The binder covered a surface of the aldehyde-activating protein from Alphaproteobacteria made up largely of loops, with contributions from strands and helix. Aliphatic and aromatic side chains lay there alongside exposed backbone, a pair of serines, several charged residues and the C-terminus of the chain shown.

The target sequence was: MTVLQGSCLCGAVEFEFATEELDVTACHCGQCRRWSGHYWAAFSGPREGLSFTGGEDKVGWFKSSDLARRGFCRECGSALFWHGEGIEAYKDRISVGAGAIKGAPPLQLTQHIFVDDKGCYYEIADGLPQKDA

The starting design was an 84-residue minibinder: NSIAEEVRELLRSNDDKAQYKLLQLLAEIVEKKAAASAGGSSDSGEDGIFSKEEIEELKKLARKFKDEEVRDMALFLIYQLAPQ

From binder helix 2, Tyr20, Leu23, Gln24 and Glu31 met the target loops around Leu67 and Ile87. From helix 4, Glu69 hydrogen-bonded to target Ser64 and Ser65, Met73 rested on target Trp82 and Ile87, and Phe76 covered target Ile113 and Phe114. All structures and effects were computed, and none was determined by experiment. Each mutant was built from, and compared with, the best design so far, termed the template.

Under p.Tyr20Arg, p.Glu69Asp, p.Leu75Pro and p.Phe76Tyr, predicted affinity moved sharply downward. Binder Tyr20 had lain against target Asp66 and Leu67, and Glu69 had reached the serine pair, but the mutant could not be placed reliably. Proline, which lacks a backbone amide hydrogen, may have distorted helix 4, and aspartate may have been too short for the serines.

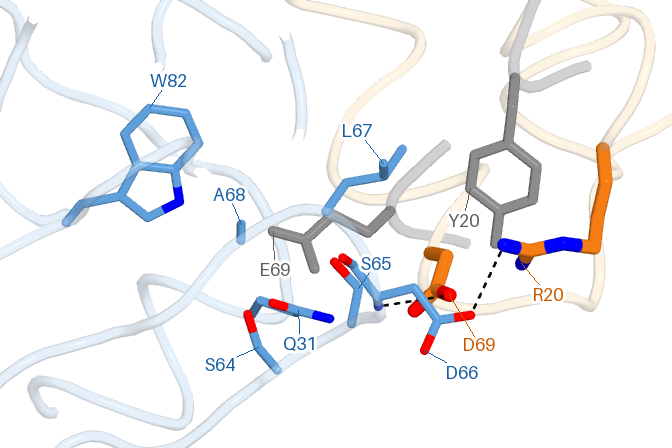
Binder mutations p.Glu69Asp and p.Tyr20Arg are shown near target Ser64, Ser65, Asp66 and Leu67, with old side chains gray, new ones orange and target residues blue. These views use one predicted model apiece and draw its polar contacts as dashes; the discussion ignores those that don't recur across predictions.

Between the template and the mutant carrying p.Asp67Ala, p.Glu68Ile, p.Glu69Gln and p.Leu75Pro, the better predicted binder was the template, by far. No dependable complex emerged. Of these binder residues only Glu69 had made substantial contact, and removing its charge may have weakened its bonds to the target serines, although the helical proline was again suspect.

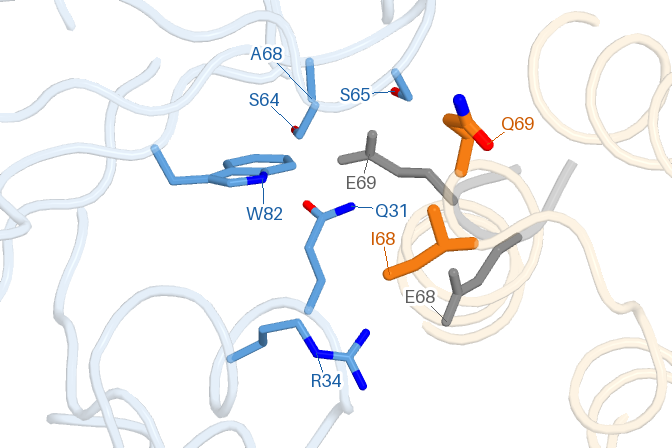
Mutations p.Glu69Gln and p.Glu68Ile are shown with target Gln31, Arg34, Ser64 and Ser65.

For p.Leu23Lys, p.Gln24Met and p.Glu31Asp, the computed consequence was much poorer binding. Binder Leu23 had sat against target Leu67 and Ile87, Gln24 had hydrogen-bonded to the backbone of target Gly86 and Glu88, and Glu31 had met target Ala89. The new arrangement was uncertain, but lysine plausibly suited the nonpolar patch poorly, and methionine lacked the bonding amide.

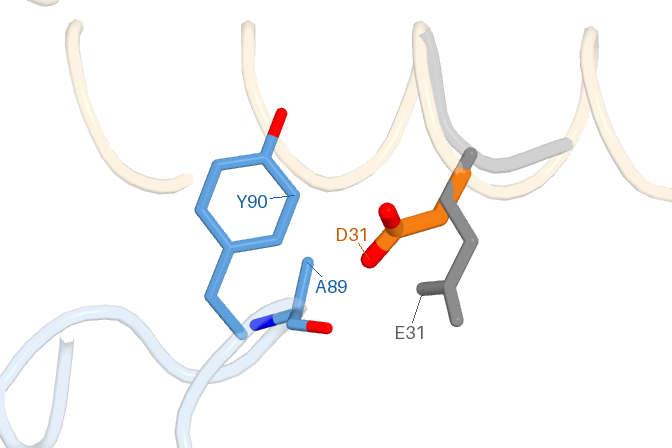
Mutation p.Glu31Asp is laid onto the template's pose beside target Ala89 and Tyr90.

Within the binder, p.Glu68Ile, p.Val70Thr and p.Tyr79Phe decreased the expected affinity. Binder Val70 had contacted target Leu67, and Tyr79 had leaned on target Asp132 and Ala133. A threonine hydroxyl beside leucine may have been unfavorable, but no trustworthy pose was available to show this.

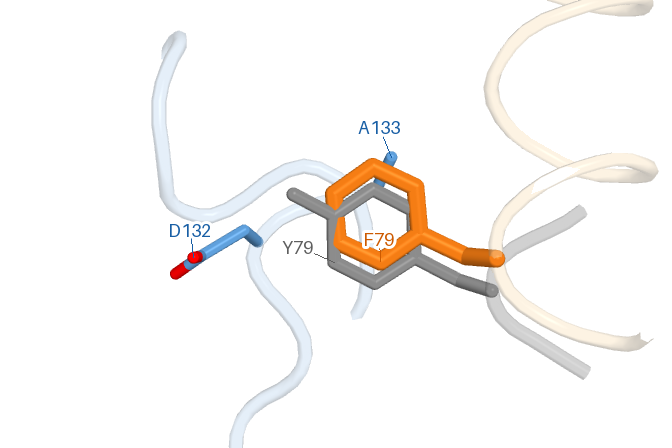
Mutation p.Tyr79Phe appears with target Asp132 and Ala133.

With p.Ala27Val, p.Glu28Lys, p.Val70Leu and p.Leu75Phe, modelled affinity fell steeply. Apart from Val70, these binder residues had only grazed the target. The mutant found no well-defined position, perhaps because added bulk at binder positions 27, 70 and 75 kept the helices from settling.

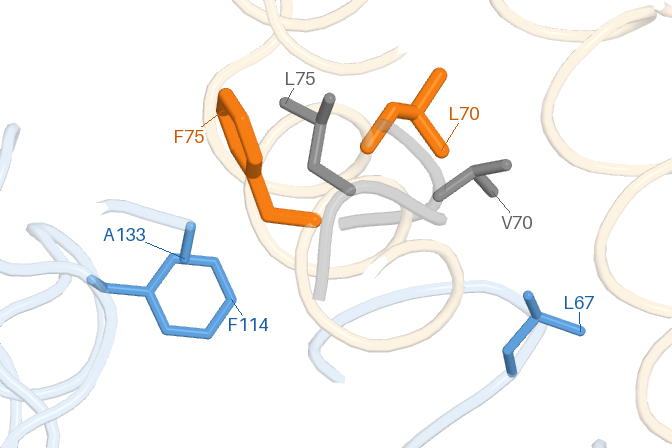
Mutations p.Leu75Phe and p.Val70Leu appear with target Leu67, Phe114 and Ala133.

When the p.Gln24Arg, p.Glu31Phe and p.Phe76Leu mutant was set against the template, the template was predicted to bind better. The new contacts could not be assigned. Likely costs included the amide that had bonded to the target loop and the aromatic ring that had covered target Ile113 and Phe114.

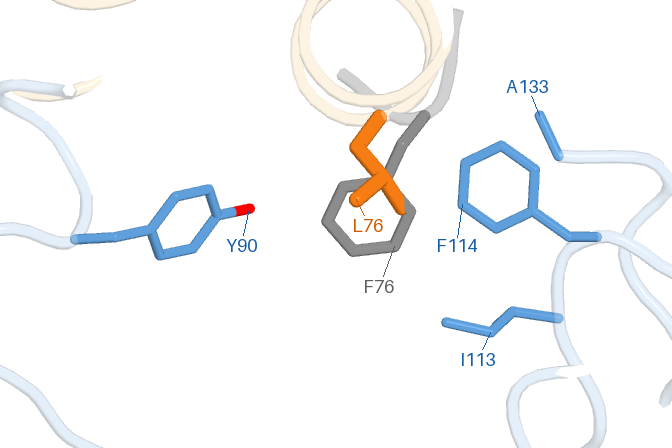
Mutation p.Phe76Leu is drawn with target Tyr90, Ile113, Phe114 and Ala133.

For p.Leu22Ala and p.Tyr79Thr, the computed consequence was much better binding, and this mutant became the template. Binder Thr79 packed against target Lys131 and Ala133, whereas tyrosine had covered target Asp132 and Ala133. Target Asp132 now formed a salt bridge with binder Lys59, suggesting that the smaller residue had made room. Binder Tyr20 gained a hydrogen bond to the backbone of target Gly86, and binder Glu68 reached target Gln31, while binder Leu23 left target Ile87. Position 22 made no lasting contact in either form, but an indirect contribution remained possible.

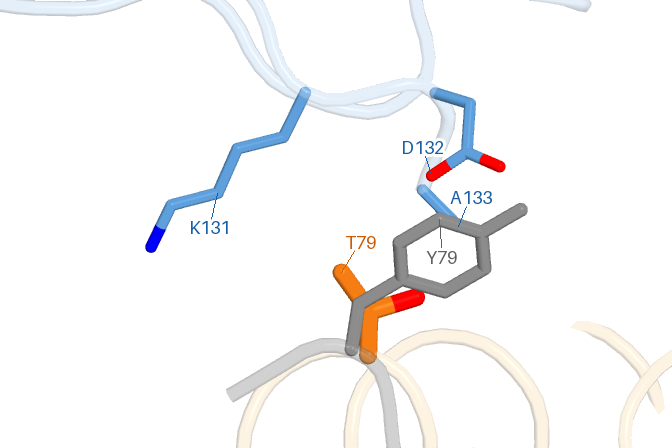
Mutation p.Tyr79Thr is drawn with target Lys131, Asp132 and Ala133.

Under p.Glu31Val, p.Phe76Tyr and p.Gln80Glu, predicted affinity moved upward, and all three were carried forward. Binder Glu31 had by then only brushed target Ala89, whereas valine offered a nonpolar surface to target Tyr90. Binder position 80 traded a hydrogen bond to that tyrosine for a salt bridge with target Lys131. Binder Tyr76 kept the packing against target Ile113 and Phe114, though not Tyr90. Either the valine contact or the charge pair could have contributed.

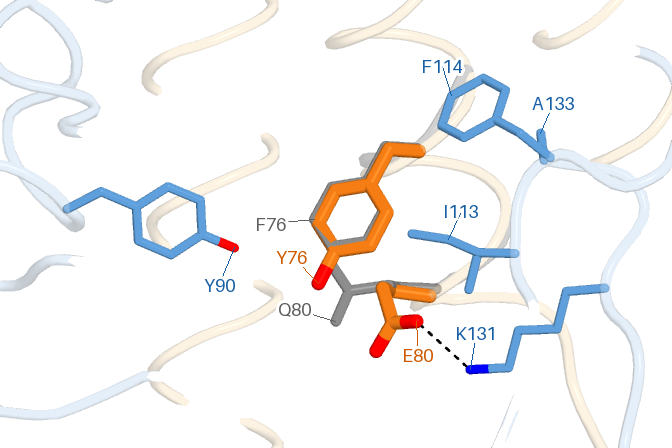
Mutations p.Phe76Tyr and p.Gln80Glu are shown with target Tyr90, Ile113, Phe114 and Lys131.

Between the template and the mutant carrying p.Leu23Met, p.Ala27Leu, p.Glu68Ile and p.Asp72Glu, the template was much the stronger predicted binder. Binder Glu68 had formed a salt bridge with target Arg34, and Asp72 a hydrogen bond with target Gln31. The mutant's placement was unresolved, but isoleucine could not pair with arginine, and the longer acid may have misaligned the hydrogen bond.

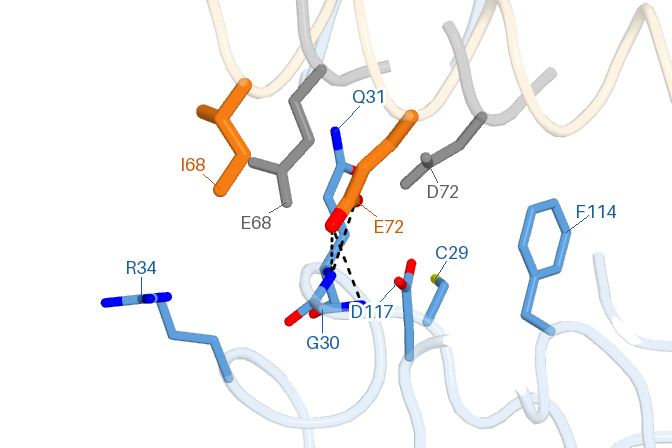
Mutations p.Asp72Glu and p.Glu68Ile are shown with target Gln31, Arg34, Phe114 and Asp117.

The predicted consequence of p.Gln24Met, p.Glu68Thr, p.Leu75Met and p.Glu80Ala was a large loss of binding. Binder Met24 still touched target Ile87 but lost the backbone hydrogen bonds, while Thr68 and Ala80 gave up the salt bridges to target Arg34 and Lys131. New packing of binder Met75 against target Ala133 apparently could not replace these polar links.

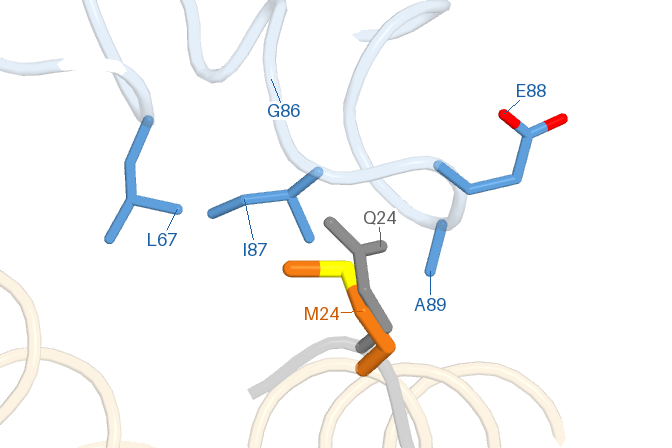
Mutation p.Gln24Met appears with target Leu67, Gly86, Ile87 and Glu88.

Together, p.Gln24Val, p.Val30Leu, p.Arg63Gln and p.Glu68Leu greatly decreased the expected affinity. Binder Val30 and Arg63 had been peripheral, so removal of the amide at 24 and the acid at 68 seemed the likelier cause, although the modelled complex was too uncertain to tell.

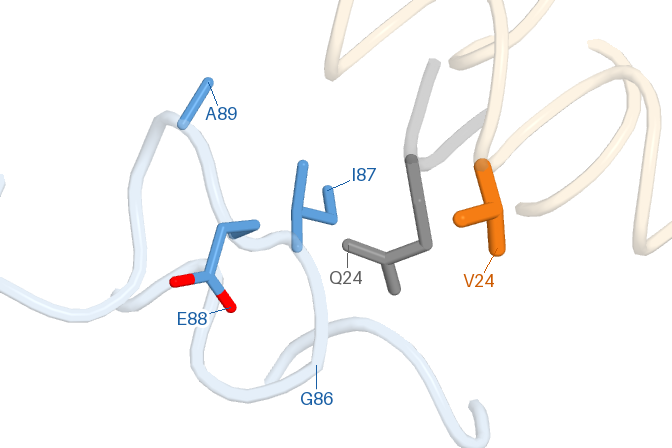
Mutation p.Gln24Val appears beside the target loop from Gly86 to Ala89.

Under p.Leu23Ile, p.Asp72Ser and p.Thr79Lys, modelled affinity moved downward. Binder Ile23 added contact with target Ile87, Val70 regained target Leu67, and Lys79 formed a salt bridge with target Asp132. These gains may have been outweighed by the loss of the Asp72 hydrogen bond to target Gln31 and of threonine's packing against target Lys131 and Ala133.

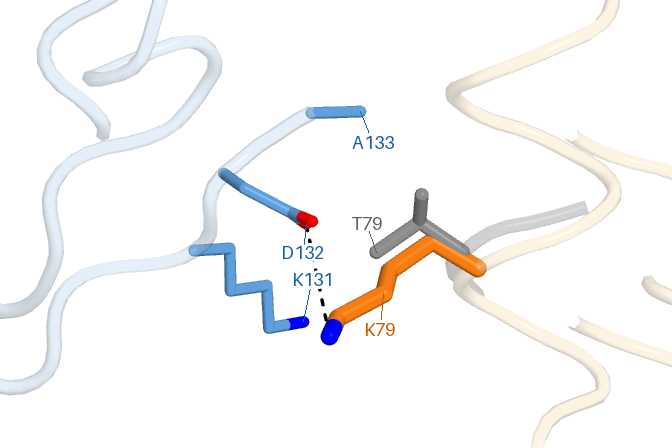
Mutation p.Thr79Lys is drawn with target Lys131, Asp132 and Ala133.

Of the template and the p.Leu23Phe, p.Glu28Gln double mutant, the template was predicted to bind far better. Binder Phe23 reached both target Leu67 and Ile87, and Arg63 gained a salt bridge with target Asp116, while Gln28 made no stable contact. However, binder Gln24 lost its bond to target Glu88, and Val31 left target Tyr90, suggesting that the large ring had shifted helix 2.

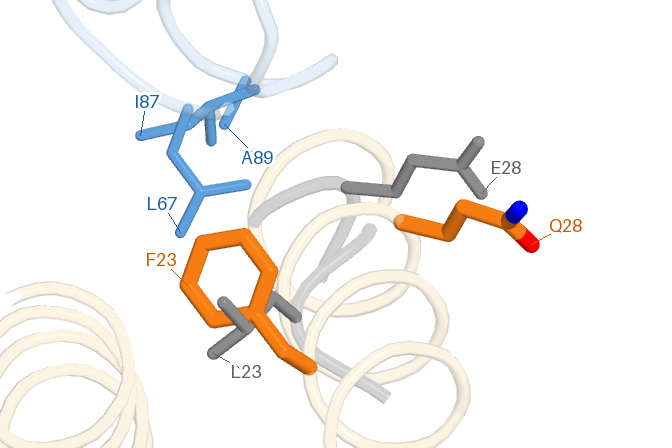
Mutations p.Leu23Phe and p.Glu28Gln are drawn with target Leu67, Ile87 and Ala89.

For p.Leu23Val, p.Gln24Asn, p.Asp43Asn and p.Leu77Phe, the computed consequence was improved binding, and this mutant became the template. Binder Val23 retained target Leu67, and Asn24 kept the backbone bonds to target Gly86 and Glu88 while ceasing to pack against Ile87. Binder Phe77 spanned target Ile87 and Tyr90, where leucine had met only the tyrosine. Binder Ala27 and Val70 also settled onto target Tyr90 and Leu67, respectively, so the shorter helix 2 side chains may have allowed a closer fit. Binder loop position 43 stayed out of contact.

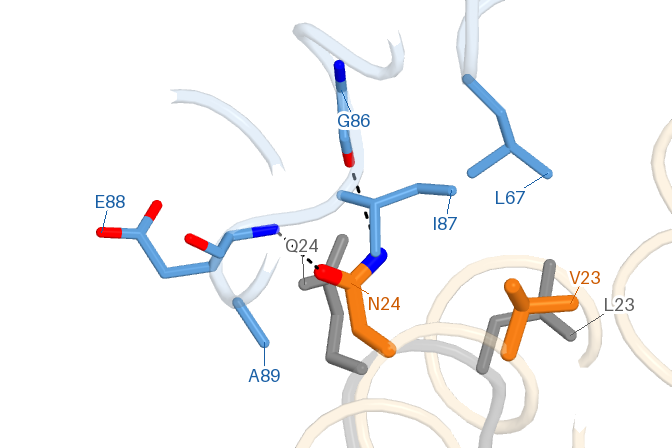
Mutations p.Gln24Asn and p.Leu23Val are shown with target Leu67, Gly86, Ile87 and Glu88.

Within the binder, p.Glu5Arg and p.Arg8Glu did not appreciably alter predicted affinity, and the template was retained. Both positions lay in helix 1 and engaged the target neither before nor after the exchange of charges.

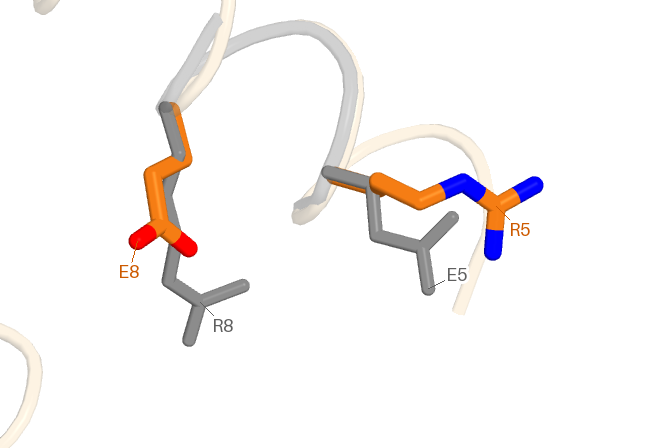
Mutations p.Glu5Arg and p.Arg8Glu are shown, with no target residue near enough to draw.

With p.Glu68Asn, p.Val70Trp and p.Phe77Ile, expected affinity dropped sharply. Binder Asn68 lost the salt bridge to target Arg34, and Ile77 kept target Tyr90 but not Ile87. Binder Trp70 still met target Leu67, but Val23 moved from that residue to target Ile87 and Tyr20 left target Asp66, possibly through crowding by the indole.

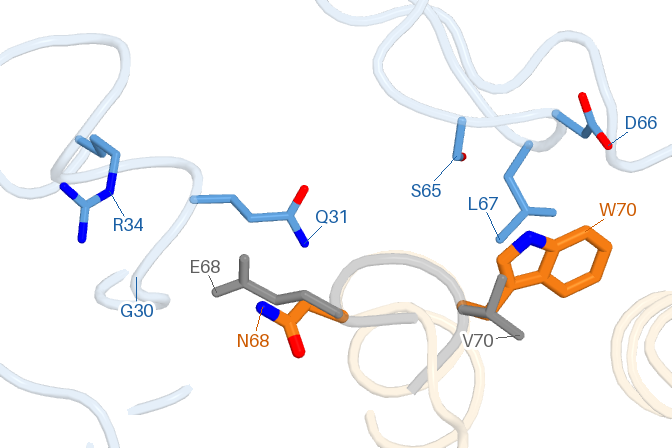
Mutations p.Val70Trp and p.Glu68Asn appear with target Gln31, Arg34, Asp66 and Leu67.

Between the template and the p.Ala27Ile, p.Asp72Leu double mutant, predicted binding strongly favored the template. Binder Leu72 packed against target Cys29, Gln31 and Phe114 and removed a like charge near target Asp117, but forfeited the hydrogen bond to target Gln31. Binder Ile27 met target Ile87 instead of Tyr90, while Val23 lost target Leu67 and Asn24 lost its backbone bonds. Bulk at position 27 may have levered helix 2 out of place.

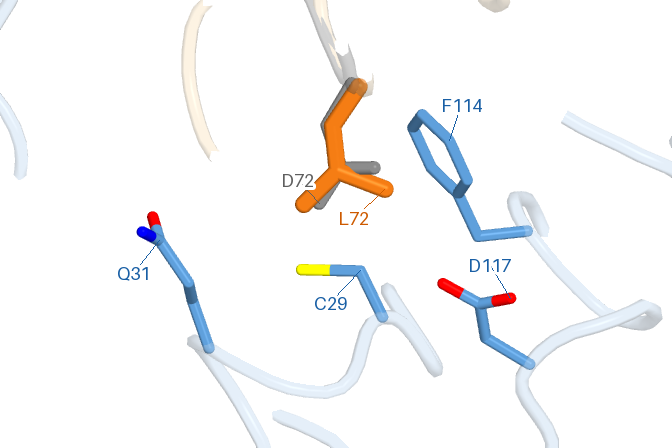
Mutation p.Asp72Leu appears with target Cys29, Gln31, Phe114 and Asp117.

The modelled consequence of p.Tyr20Arg, p.Ala27Leu, p.Glu28Asp and p.Arg63Tyr was much weaker binding. Binder Tyr20 had combined packing against target Asp66 and Leu67 with a bond to target Gly86, and Ala27 had fitted against target Tyr90. Losing the ring and enlarging the alanine were plausible causes, but no reliable pose was obtained.

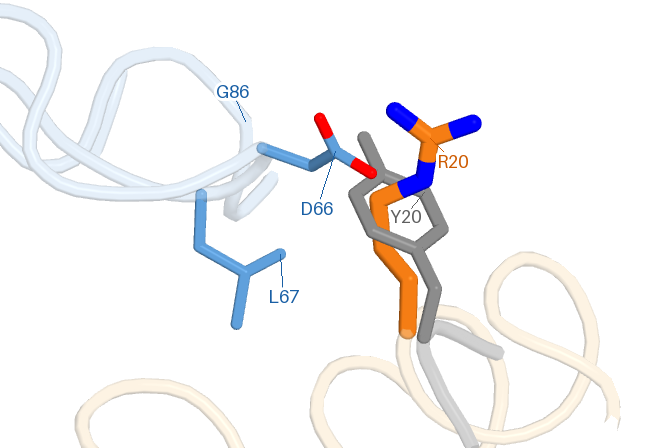
Mutation p.Tyr20Arg is drawn with target Asp66, Leu67 and Gly86.

The best design overall carried p.Leu22Ala, p.Leu23Val, p.Gln24Asn, p.Glu31Val, p.Asp43Asn, p.Phe76Tyr, p.Leu77Phe, p.Tyr79Thr and p.Gln80Glu. Its interface was modelled with confidence, and it was predicted to bind far better than the starting design.

Its sequence was: NSIAEEVRELLRSNDDKAQYKAVNLLAEIVVKKAAASAGGSSNSGEDGIFSKEEIEELKKLARKFKDEEVRDMALYFITELAPQ

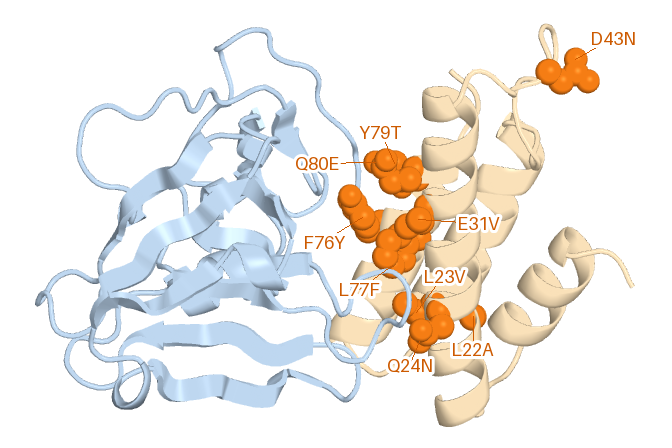
The whole final complex is shown with the target pale blue, the binder pale orange and side chains that differ from the start as orange spheres.

On binder helix 2, the predictions favored tyrosine at 20, an amide at 24 to bond with the backbone of target Gly86 and Glu88, and compact nonpolar residues at 23, 27 and 31 against target Leu67, Ala89 and Tyr90. On helix 4, they favored Val70, the unvaried Met73 and aromatic rings at 76 and 77 over the target's hydrophobic side chains, with the small Thr79 at its C-terminus. Polar links surrounded this packing: binder Glu68, Glu80 and Lys59 paired with target Arg34, Lys131 and Asp132, respectively, while binder Glu69 bonded to the target serines and Asp72 to target Gln31.

The disfavored mutants included those that enlarged binder positions 27 or 70, put lysine or a large ring at 23, introduced proline into helix 4, or replaced Tyr20, the amide at 24 or the acids at 68, 69 and 72. Because mutations always came in groups, these preferences remained inferences, but added hydrophobic contact was repeatedly predicted to be a poor exchange for established hydrogen bonds and salt bridges.